Mutations in a nanobody modelled against the Alteromonas HigA family addiction module antitoxin

Target sequence: MTMTRNKQLPVKHPGHVFRERVLNRKGMTISEAAKKLRIYRQYLKNFTEGKAPITVSLASNIALFTGISVEFWVRLQSTYDVYMNSRYHA

Starting nanobody, numbered sequentially: QVQLVESGGGLVQTGDSLRLSCAASGRTSDLYAMGWFRQAPGKERELVAAIDFDAGIIYYADFAKGRFTISRDNAKNMLYLRMSSLKPEDTAVYYCAASDELGWADKRENYNYWGQGTQVTVSS

Computed backbone of the complex, before any changes:
Amino acid sequence: MTMTRNKQLPVKHPGHVFRERVLNRKGMTISEAAKKLRIYRQYLKNFTEGKAPITVSLASNIALFTGISVEFWVRLQSTYDVYMNSRYHA
Amino acid sequence: QVQLVESGGGLVQTGDSLRLSCAASGRTSDLYAMGWFRQAPGKERELVAAIDFDAGIIYYADFAKGRFTISRDNAKNMLYLRMSSLKPEDTAVYYCAASDELGWADKRENYNYWGQGTQVTVSS
């Protein structure tokens, strides 16, 4: 398996992906999700707005909630960070 | 809610090139990923190439590396697979697939929309 990235394409922040692909699909509010994830509501809000990165702890809680692995979320965050760094220093 | 129609398959000779097309219709704006899979007789359906639209990541199976190119025309809702240096072992039914559910784009089980398939036959 070979993986490449098209540097011309934007990369979504993991929090935007979580909001759009998980919360919006379930019709779930930030408050409801924070309760289910057992995390502080403002922290989750900041994450979904792209203002805070995913941590391993958050990725673990989201993985249990979604069934989508910790590795998936951590890789999405690293892909986002590389993308933002390349645009910032390009 | 998403319909996929493949075209461009056929009988070709070893060394030839062929371009497969996949027309997507319906609620295509919600798609997370699209890809090409193939199935030879007696084998399981396997990944050829896929695009994850949130991260811009493209996956290629090892046998496709350097010979096949996946691309998307978003304006036309088309997915393409350009295949070059074709070999008899590339003979298979090729399927366009799409997912509106989050998951690894290189995993067959994460795809919930499938086309009917187009036959590619490569003679020696």
């Amino acid at each position: 398996m070979t993986m490449t990235r098209n540097k011309q394409l934007p990369v979504k922040h993991p929090g935007h992906v979580f909001r759009e692909r998980v919360l919006n699909r379930k019709g779930m509010t930030i408050s409801e999700a924070a309760k289910k994830l057992r995390i502080y509501r403002q922290y989750l809000k900041n994450f979904t707005e792209g203002k805070a990165p995913i941590t391993v702890s958050l990725a673990s809680n989201i993985a249990l909630f979604t069934g989508i692995s910790v590795e998936f979320w951590v890789r999405l965050q690293s892909t986002y960070d590389v993308y933002m760094n390349s645009r910032y220093h390009a | 809610q998403v319909q996929l129609v493949e075209s461009g398959g056929g009988l070709v000779q070893t060394g030839d090139s062929l371009r497969l097309s996949c027309a997507a219709s319906g609620r295509t704006s919600d798609l997370y990923a699209m890809g090409w899979f193939r199935q030879a007789p007696g084998k399981e359906r396997e990944l050829v190439a896929a695009i994850d639209f949130d991260a811009g990541i493209i996956y290629y199976a090892d046998f496709a590396k350097g010979r096949f190119t996946i691309s998307r025309d978003n304006a036309k809702n088309m997915l393409y697979l350009r295949m070059s240096s074709l070999k008899p072992e590339d003979t298979a039914v090729y399927y366009c697939a799409a997912s509106d559910e989050l998951g690894w784009a290189d995993k067959r089980e994460n795809y919930n929309y499938w086309g009917q398939g187009t036959q590619v036959t490569v003679s020696s």

All structures and binding outcomes described here come from computation rather than experiment.

(1) Owing to D100E/G103M in CDR3, the predicted complex weakened greatly. Binder D100 had formed a salt bridge and a backbone hydrogen bond with target R25, which the longer glutamate only grazed. M103 added no real packing against target F72. Although binder D30 picked up a salt bridge to that arginine, the starting sequence remained the working design.

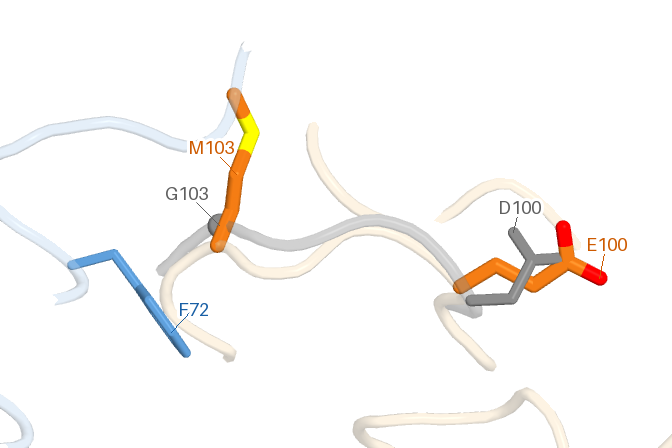
D100E/G103M near target F72, with the old binder overlaid on the new pose, old side chains gray, new ones orange and target residues blue. The close-ups each come from a single predicted structure, whose polar contacts are dashed; the description keeps to bonds found in a majority of the models.

(2) Variant A55P/W104T behaved as a severely compromised binder in the model, with no reliable placement on the target. Binder W104 in CDR3 had lain against target E71, F72 and R75, a surface threonine is probably too small to cover. Proline also constrains the CDR2 backbone, so either mutation could have been responsible.

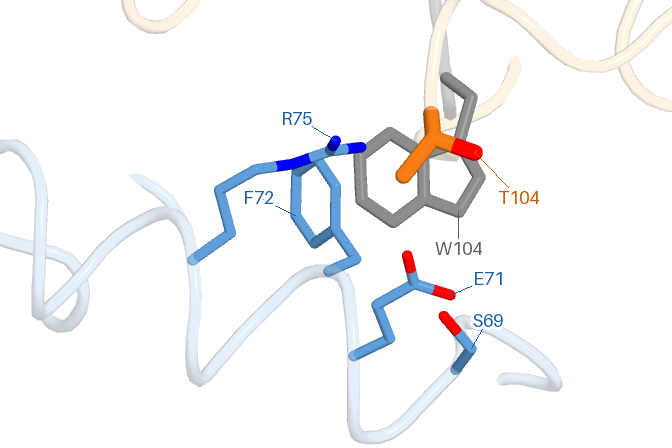
W104T beside target S69, E71, F72 and R75.

(3) For D54F/I58T in CDR2, computed binding fell below that of the working design. Binder D54 had formed salt bridges with target K12 and R21 while packing against K12 and V17. Phenylalanine kept the backbone hydrogen bond to K12 and reached target F72, but could not pair with the positive charges. T58 preserved the backbone bond to target T4.

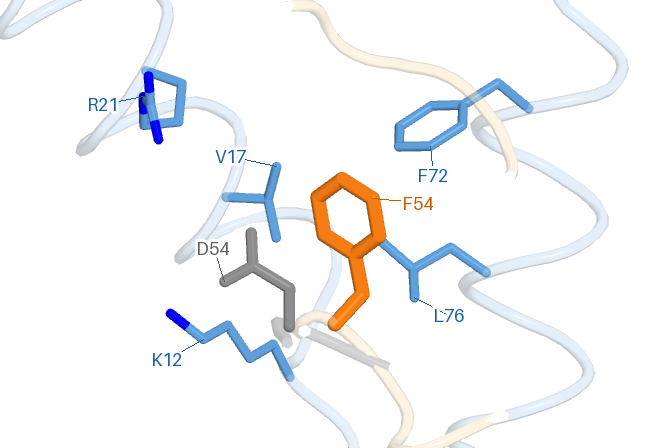
D54F among target K12, V17, R21, F72 and L76.

(4) With I57T/D106N, the predicted complex strengthened, and this variant became the working design. T57 in CDR2 and N106 in CDR3 packed against target M3 and M1, respectively, as their predecessors had. The gain may have been indirect: binder L31 and A55 acquired backbone hydrogen bonds to target R21 and R5, and binder I58 packed against target T4, although binder Y59 lost its hydrogen bond to target R75.

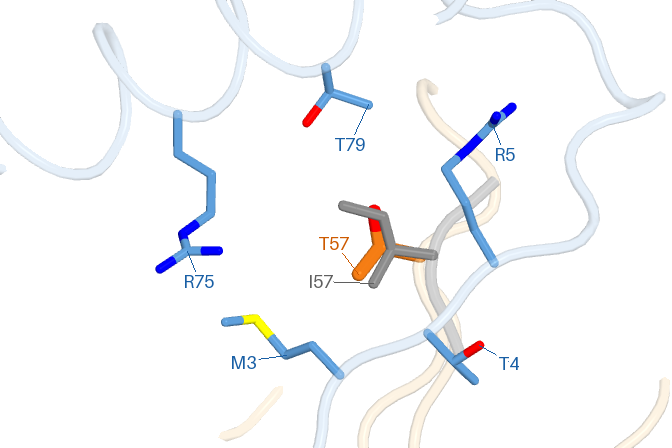
I57T near target M3, T4, R5, R75 and T79.

(5) Variant Y32D/D54F was modelled as a poorer binder than the working design. D32 in CDR1 retained the tyrosine's packing on target R21 and added salt bridges to R21 and R25. F54 contacted target V17 and F72 but gave up the bridges to K12 and R21. An acid at position 32 apparently could not substitute for one at 54.

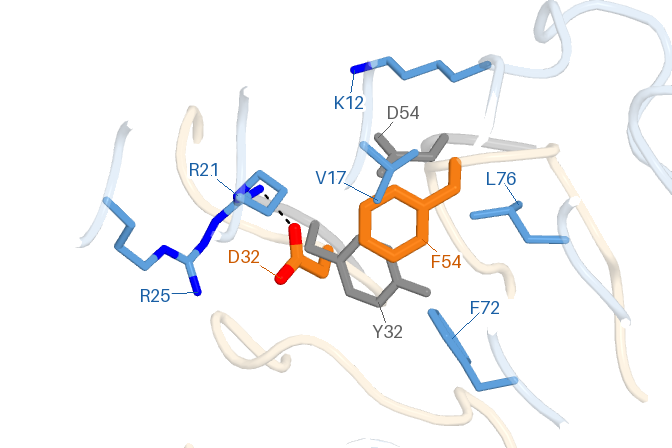
Y32D/D54F with target K12, V17, R21, R25, F72 and L76.

(6) For Y32E/Y59F, the computed outcome was strongly negative, and no dependable pose emerged. Binder Y32 had rested on target R21, and binder Y59 in CDR2 on target M1 and M3. Phenylalanine removes only a hydroxyl, whereas glutamate replaces a ring with a flexible acid, but their effects could not be separated.

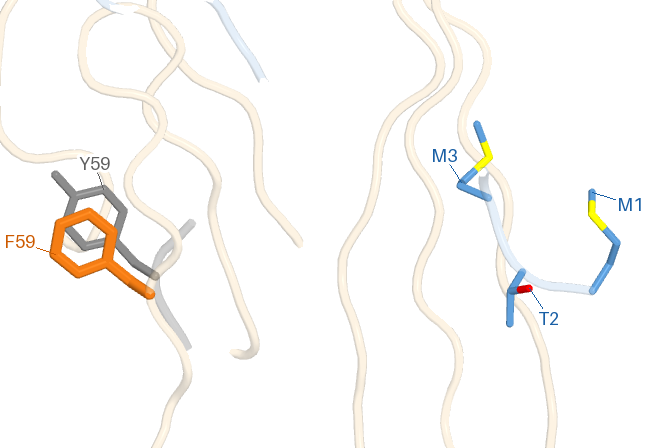
Y59F beside target M1, T2 and M3.

(7) Owing to D54N/G103H, the modelled complex weakened sharply. Asparagine, similar in shape to aspartate but neutral, kept the backbone bond to target K12 and the packing on V17 while losing the salt bridges to K12 and R21. H103, like the glycine, only brushed target I68 and F72, so its bulk offered little compensation.

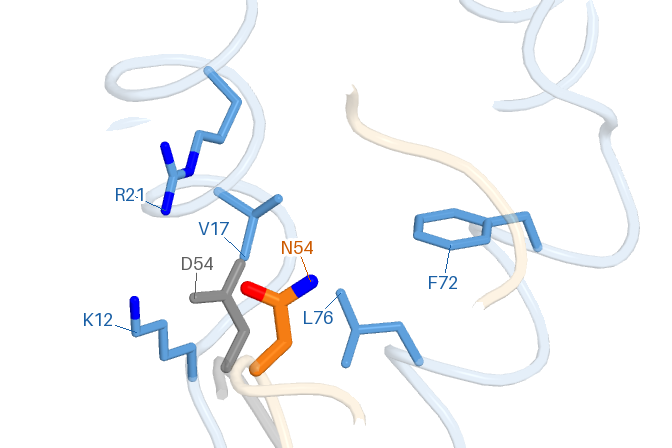
D54N among target K12, V17, R21, F72 and L76.

(8) Variant G56M/Y59E behaved as a much poorer binder in the prediction, and its pose shifted. M56 packed against target L9 and V11, where glycine had made only light contact, and E59 traded packing on target M1 and M3 for a salt bridge with target R75. Binder I58 lost its backbone bond to target T4, and binder T57 left target M3, suggesting that CDR2 had been displaced from the target's N-terminal strand.

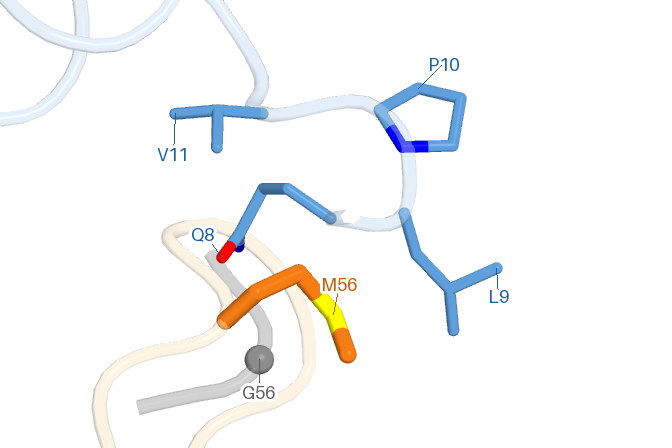
G56M beside target Q8, L9, P10 and V11.

(9) For D54E/I58T, computed binding was far below that of the working design. E54 retained the salt bridges to target K12 and R21, but the longer side chain placed its charge near target E20. T58 exchanged packing on target T4 for additional hydrogen bonds to it. Repulsion or lost nonpolar contact may have contributed, although neither clearly explained so large a decline.

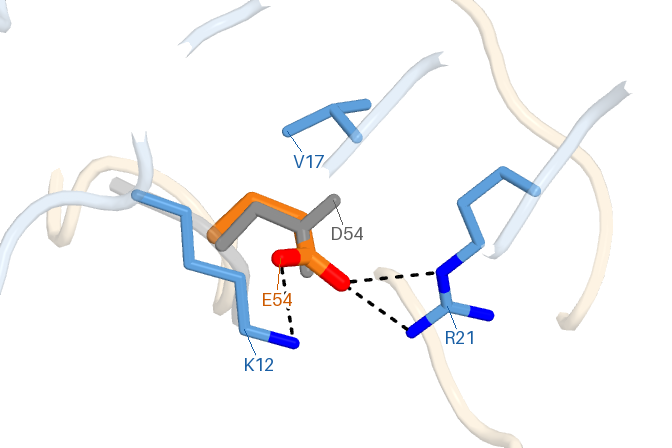
D54E with target K12, V17 and R21.

(10) With L31E/D54M, the predicted complex weakened drastically and could not be placed with confidence. Binder L31 in CDR1 had bonded to target R21 through its backbone, which gave no obvious reason to need leucine. Methionine removed the charge with which binder D54 had engaged target K12 and R21, a plausible contributor.

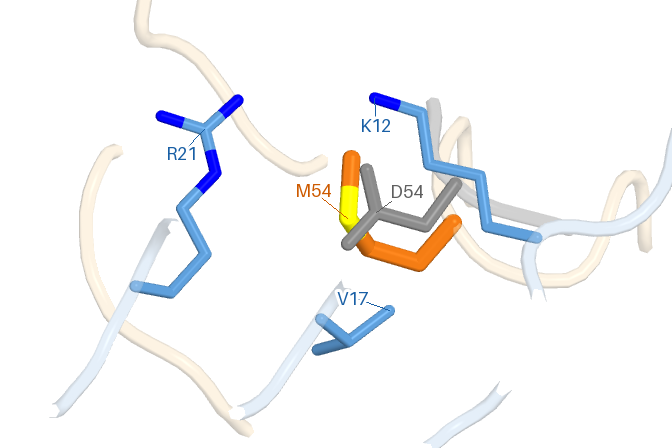
D54M with target K12, V17 and R21.

(11) Variant D30S/D54N was predicted to be a greatly compromised binder. S30 in CDR1 kept the backbone hydrogen bond to target R21 and added one to R25, while N54 again lacked the salt bridges to target K12 and R21. Both mutations removed negative charge facing a basic patch, which may account for the loss.

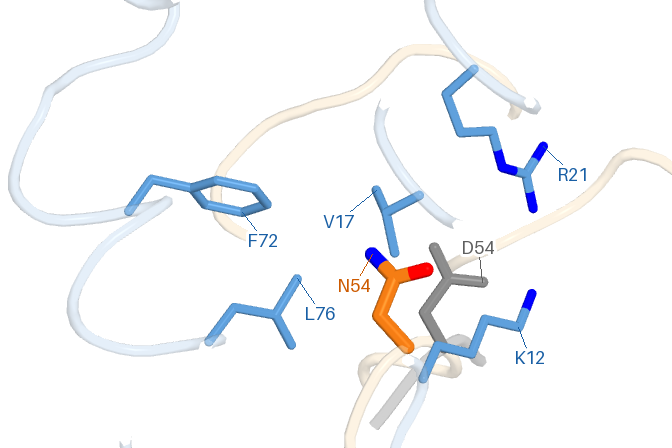
D54N near target K12, V17, R21, F72 and L76.

(12) For Y32T/Y59E, the computed outcome was favorable, and the variant became the working design. T32 still packed against target R21, while E59 kept target M3 but released M1. Binder L47 gained contact with target M1 and binder F53 with target L9, although binder D54 now lay near the like charge of target E20. These mixed changes did not clearly explain the gain. Since Y59E was tolerated here, G56M became the likelier cause of the displacement in variant 8.

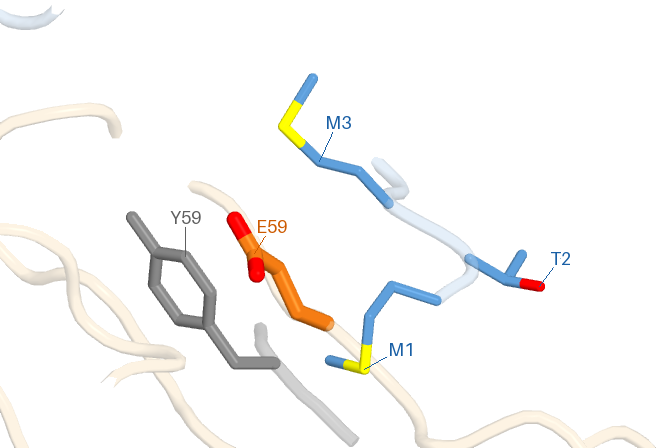
Y59E beside target M1, T2 and M3.

(13) Owing to T57W/E59Y, the modelled complex strengthened, and both mutations were carried forward. Binder T57 had packed only against target M3. Tryptophan also reached target R5, F72, R75, L76 and T79 and formed a hydrogen bond to T79, so its broad ring spanned the N-terminal strand and a neighboring helix. The restored Y59 regained target M1, and binder D100 recovered its salt bridge with target R25. The tryptophan's contacts offered the most direct explanation, although it was not tested alone.

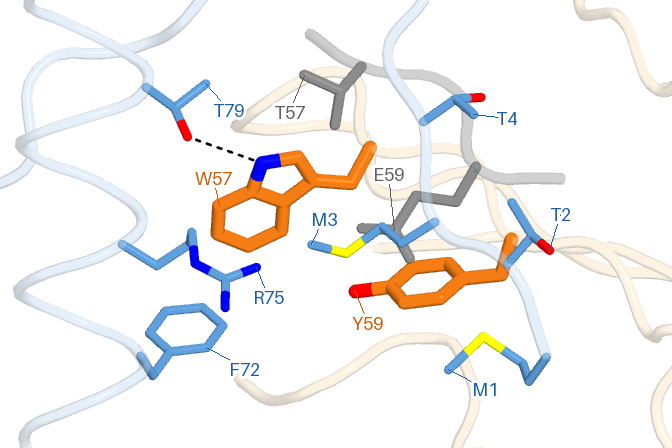
T57W/E59Y with target M1, T2, M3, T4, F72, R75 and T79.

(14) Variant Y59M/L102T behaved as a far weaker binder in the model. M59 preserved the packing on target M1 and M3. Binder L102 in CDR3 had nestled among target V17, R21, I68, F72 and W73, and the smaller, polar threonine lost V17 and W73. Binder D30 and L31 also lost their backbone bonds to target R21. Incomplete filling of this largely hydrophobic pocket was a likely cause.

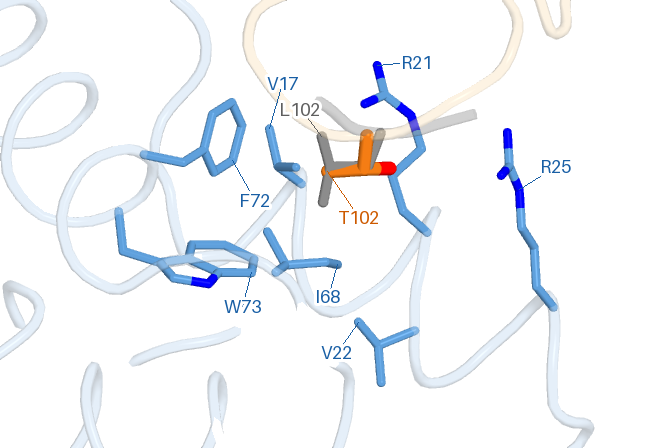
L102T among target V17, R21, V22, R25, I68, F72 and W73.

(15) For D54N/L102M, computed binding was lower than for the working design. N54 once more forfeited the salt bridges to target K12 and R21, and binder D100 lost its bridge to target R25. M102, although hydrophobic, no longer packed against target V17 or F72, suggesting that the branched shape of leucine suited the pocket better.

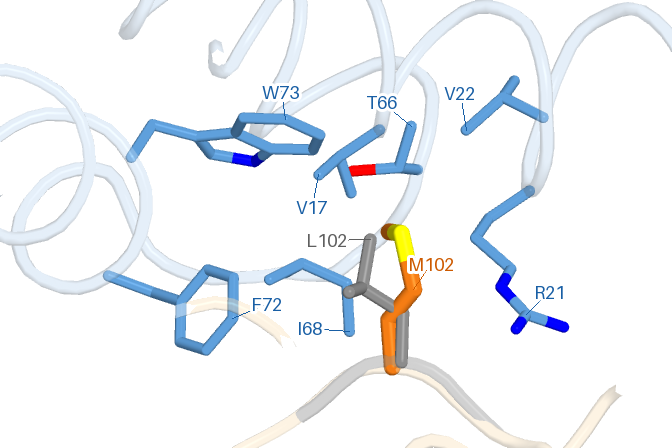
L102M among target V17, R21, V22, T66, I68, F72 and W73.

(16) With T32V/G56N, the predicted complex was essentially unchanged in strength, and the working design was retained. V32 packed against target R21 as threonine had, suggesting that the hydroxyl was dispensable. N56 exchanged the glycine's backbone bond to target N6 for packing on L9 and a hydrogen bond to the backbone of P10. Binder W57 lost contact with target R5, and the gains and losses appeared to cancel.

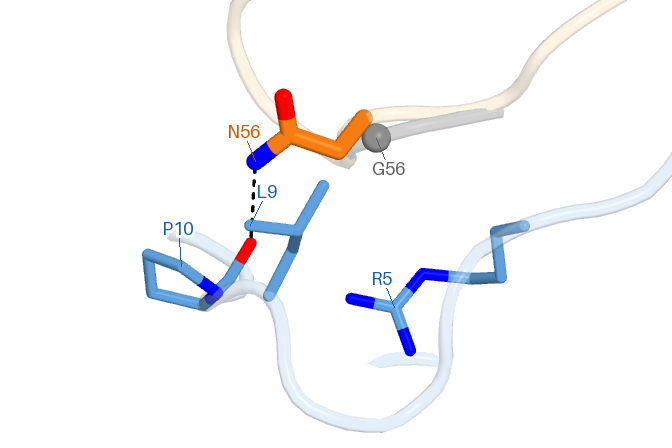
G56N beside target R5, L9 and P10.

The best design overall was variant 13, which differed from the start by Y32T/I57W/D106N. It had a confidently modelled interface and was predicted to bind far better than the starting nanobody.

Final sequence: QVQLVESGGGLVQTGDSLRLSCAASGRTSDLTAMGWFRQAPGKERELVAAIDFDAGWIYYADFAKGRFTISRDNAKNMLYLRMSSLKPEDTAVYYCAASDELGWANKRENYNYWGQGTQVTVSS

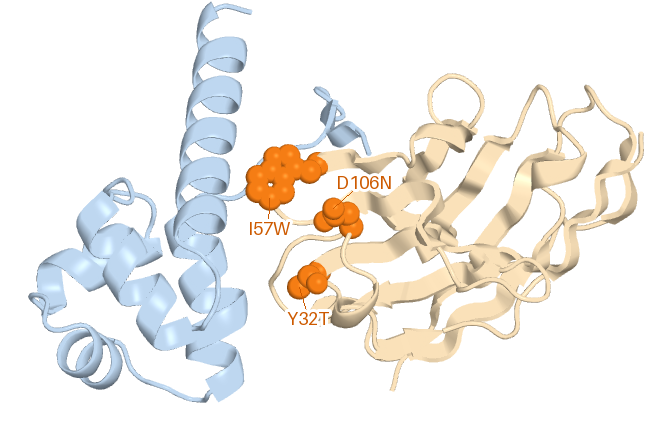
The final complex, with the target pale blue, the binder pale orange and side chains that differ from the start as orange spheres.

Because mutations were made in pairs, preferences at single positions remain inferences. The predictions favored a binder whose CDR2 and adjoining framework ran along the target's N-terminal strand, with backbone bonds from binder G56, I58 and Y60 to target N6, T4 and T2. Tryptophan at binder position 57 linked that strand to the helix bearing target F72, R75, L76 and T79, and Y59 covered target M1 and M3. In CDR3, leucine at 102 best filled the hydrophobic pocket, and W104 covered target E71, F72 and R75.

On the target's basic patch, the predictions favored short acids: binder D54 for target K12 and R21, and binder D100 for target R25. Every variant that replaced D54 fared worse, even with glutamate. Binder position 32 accepted threonine or valine against target R21. The changes to avoid, as computed, were replacement of either aspartate, acids at binder position 32, methionine at 56, bulky residues at 103, and smaller polar residues at 102 or 104.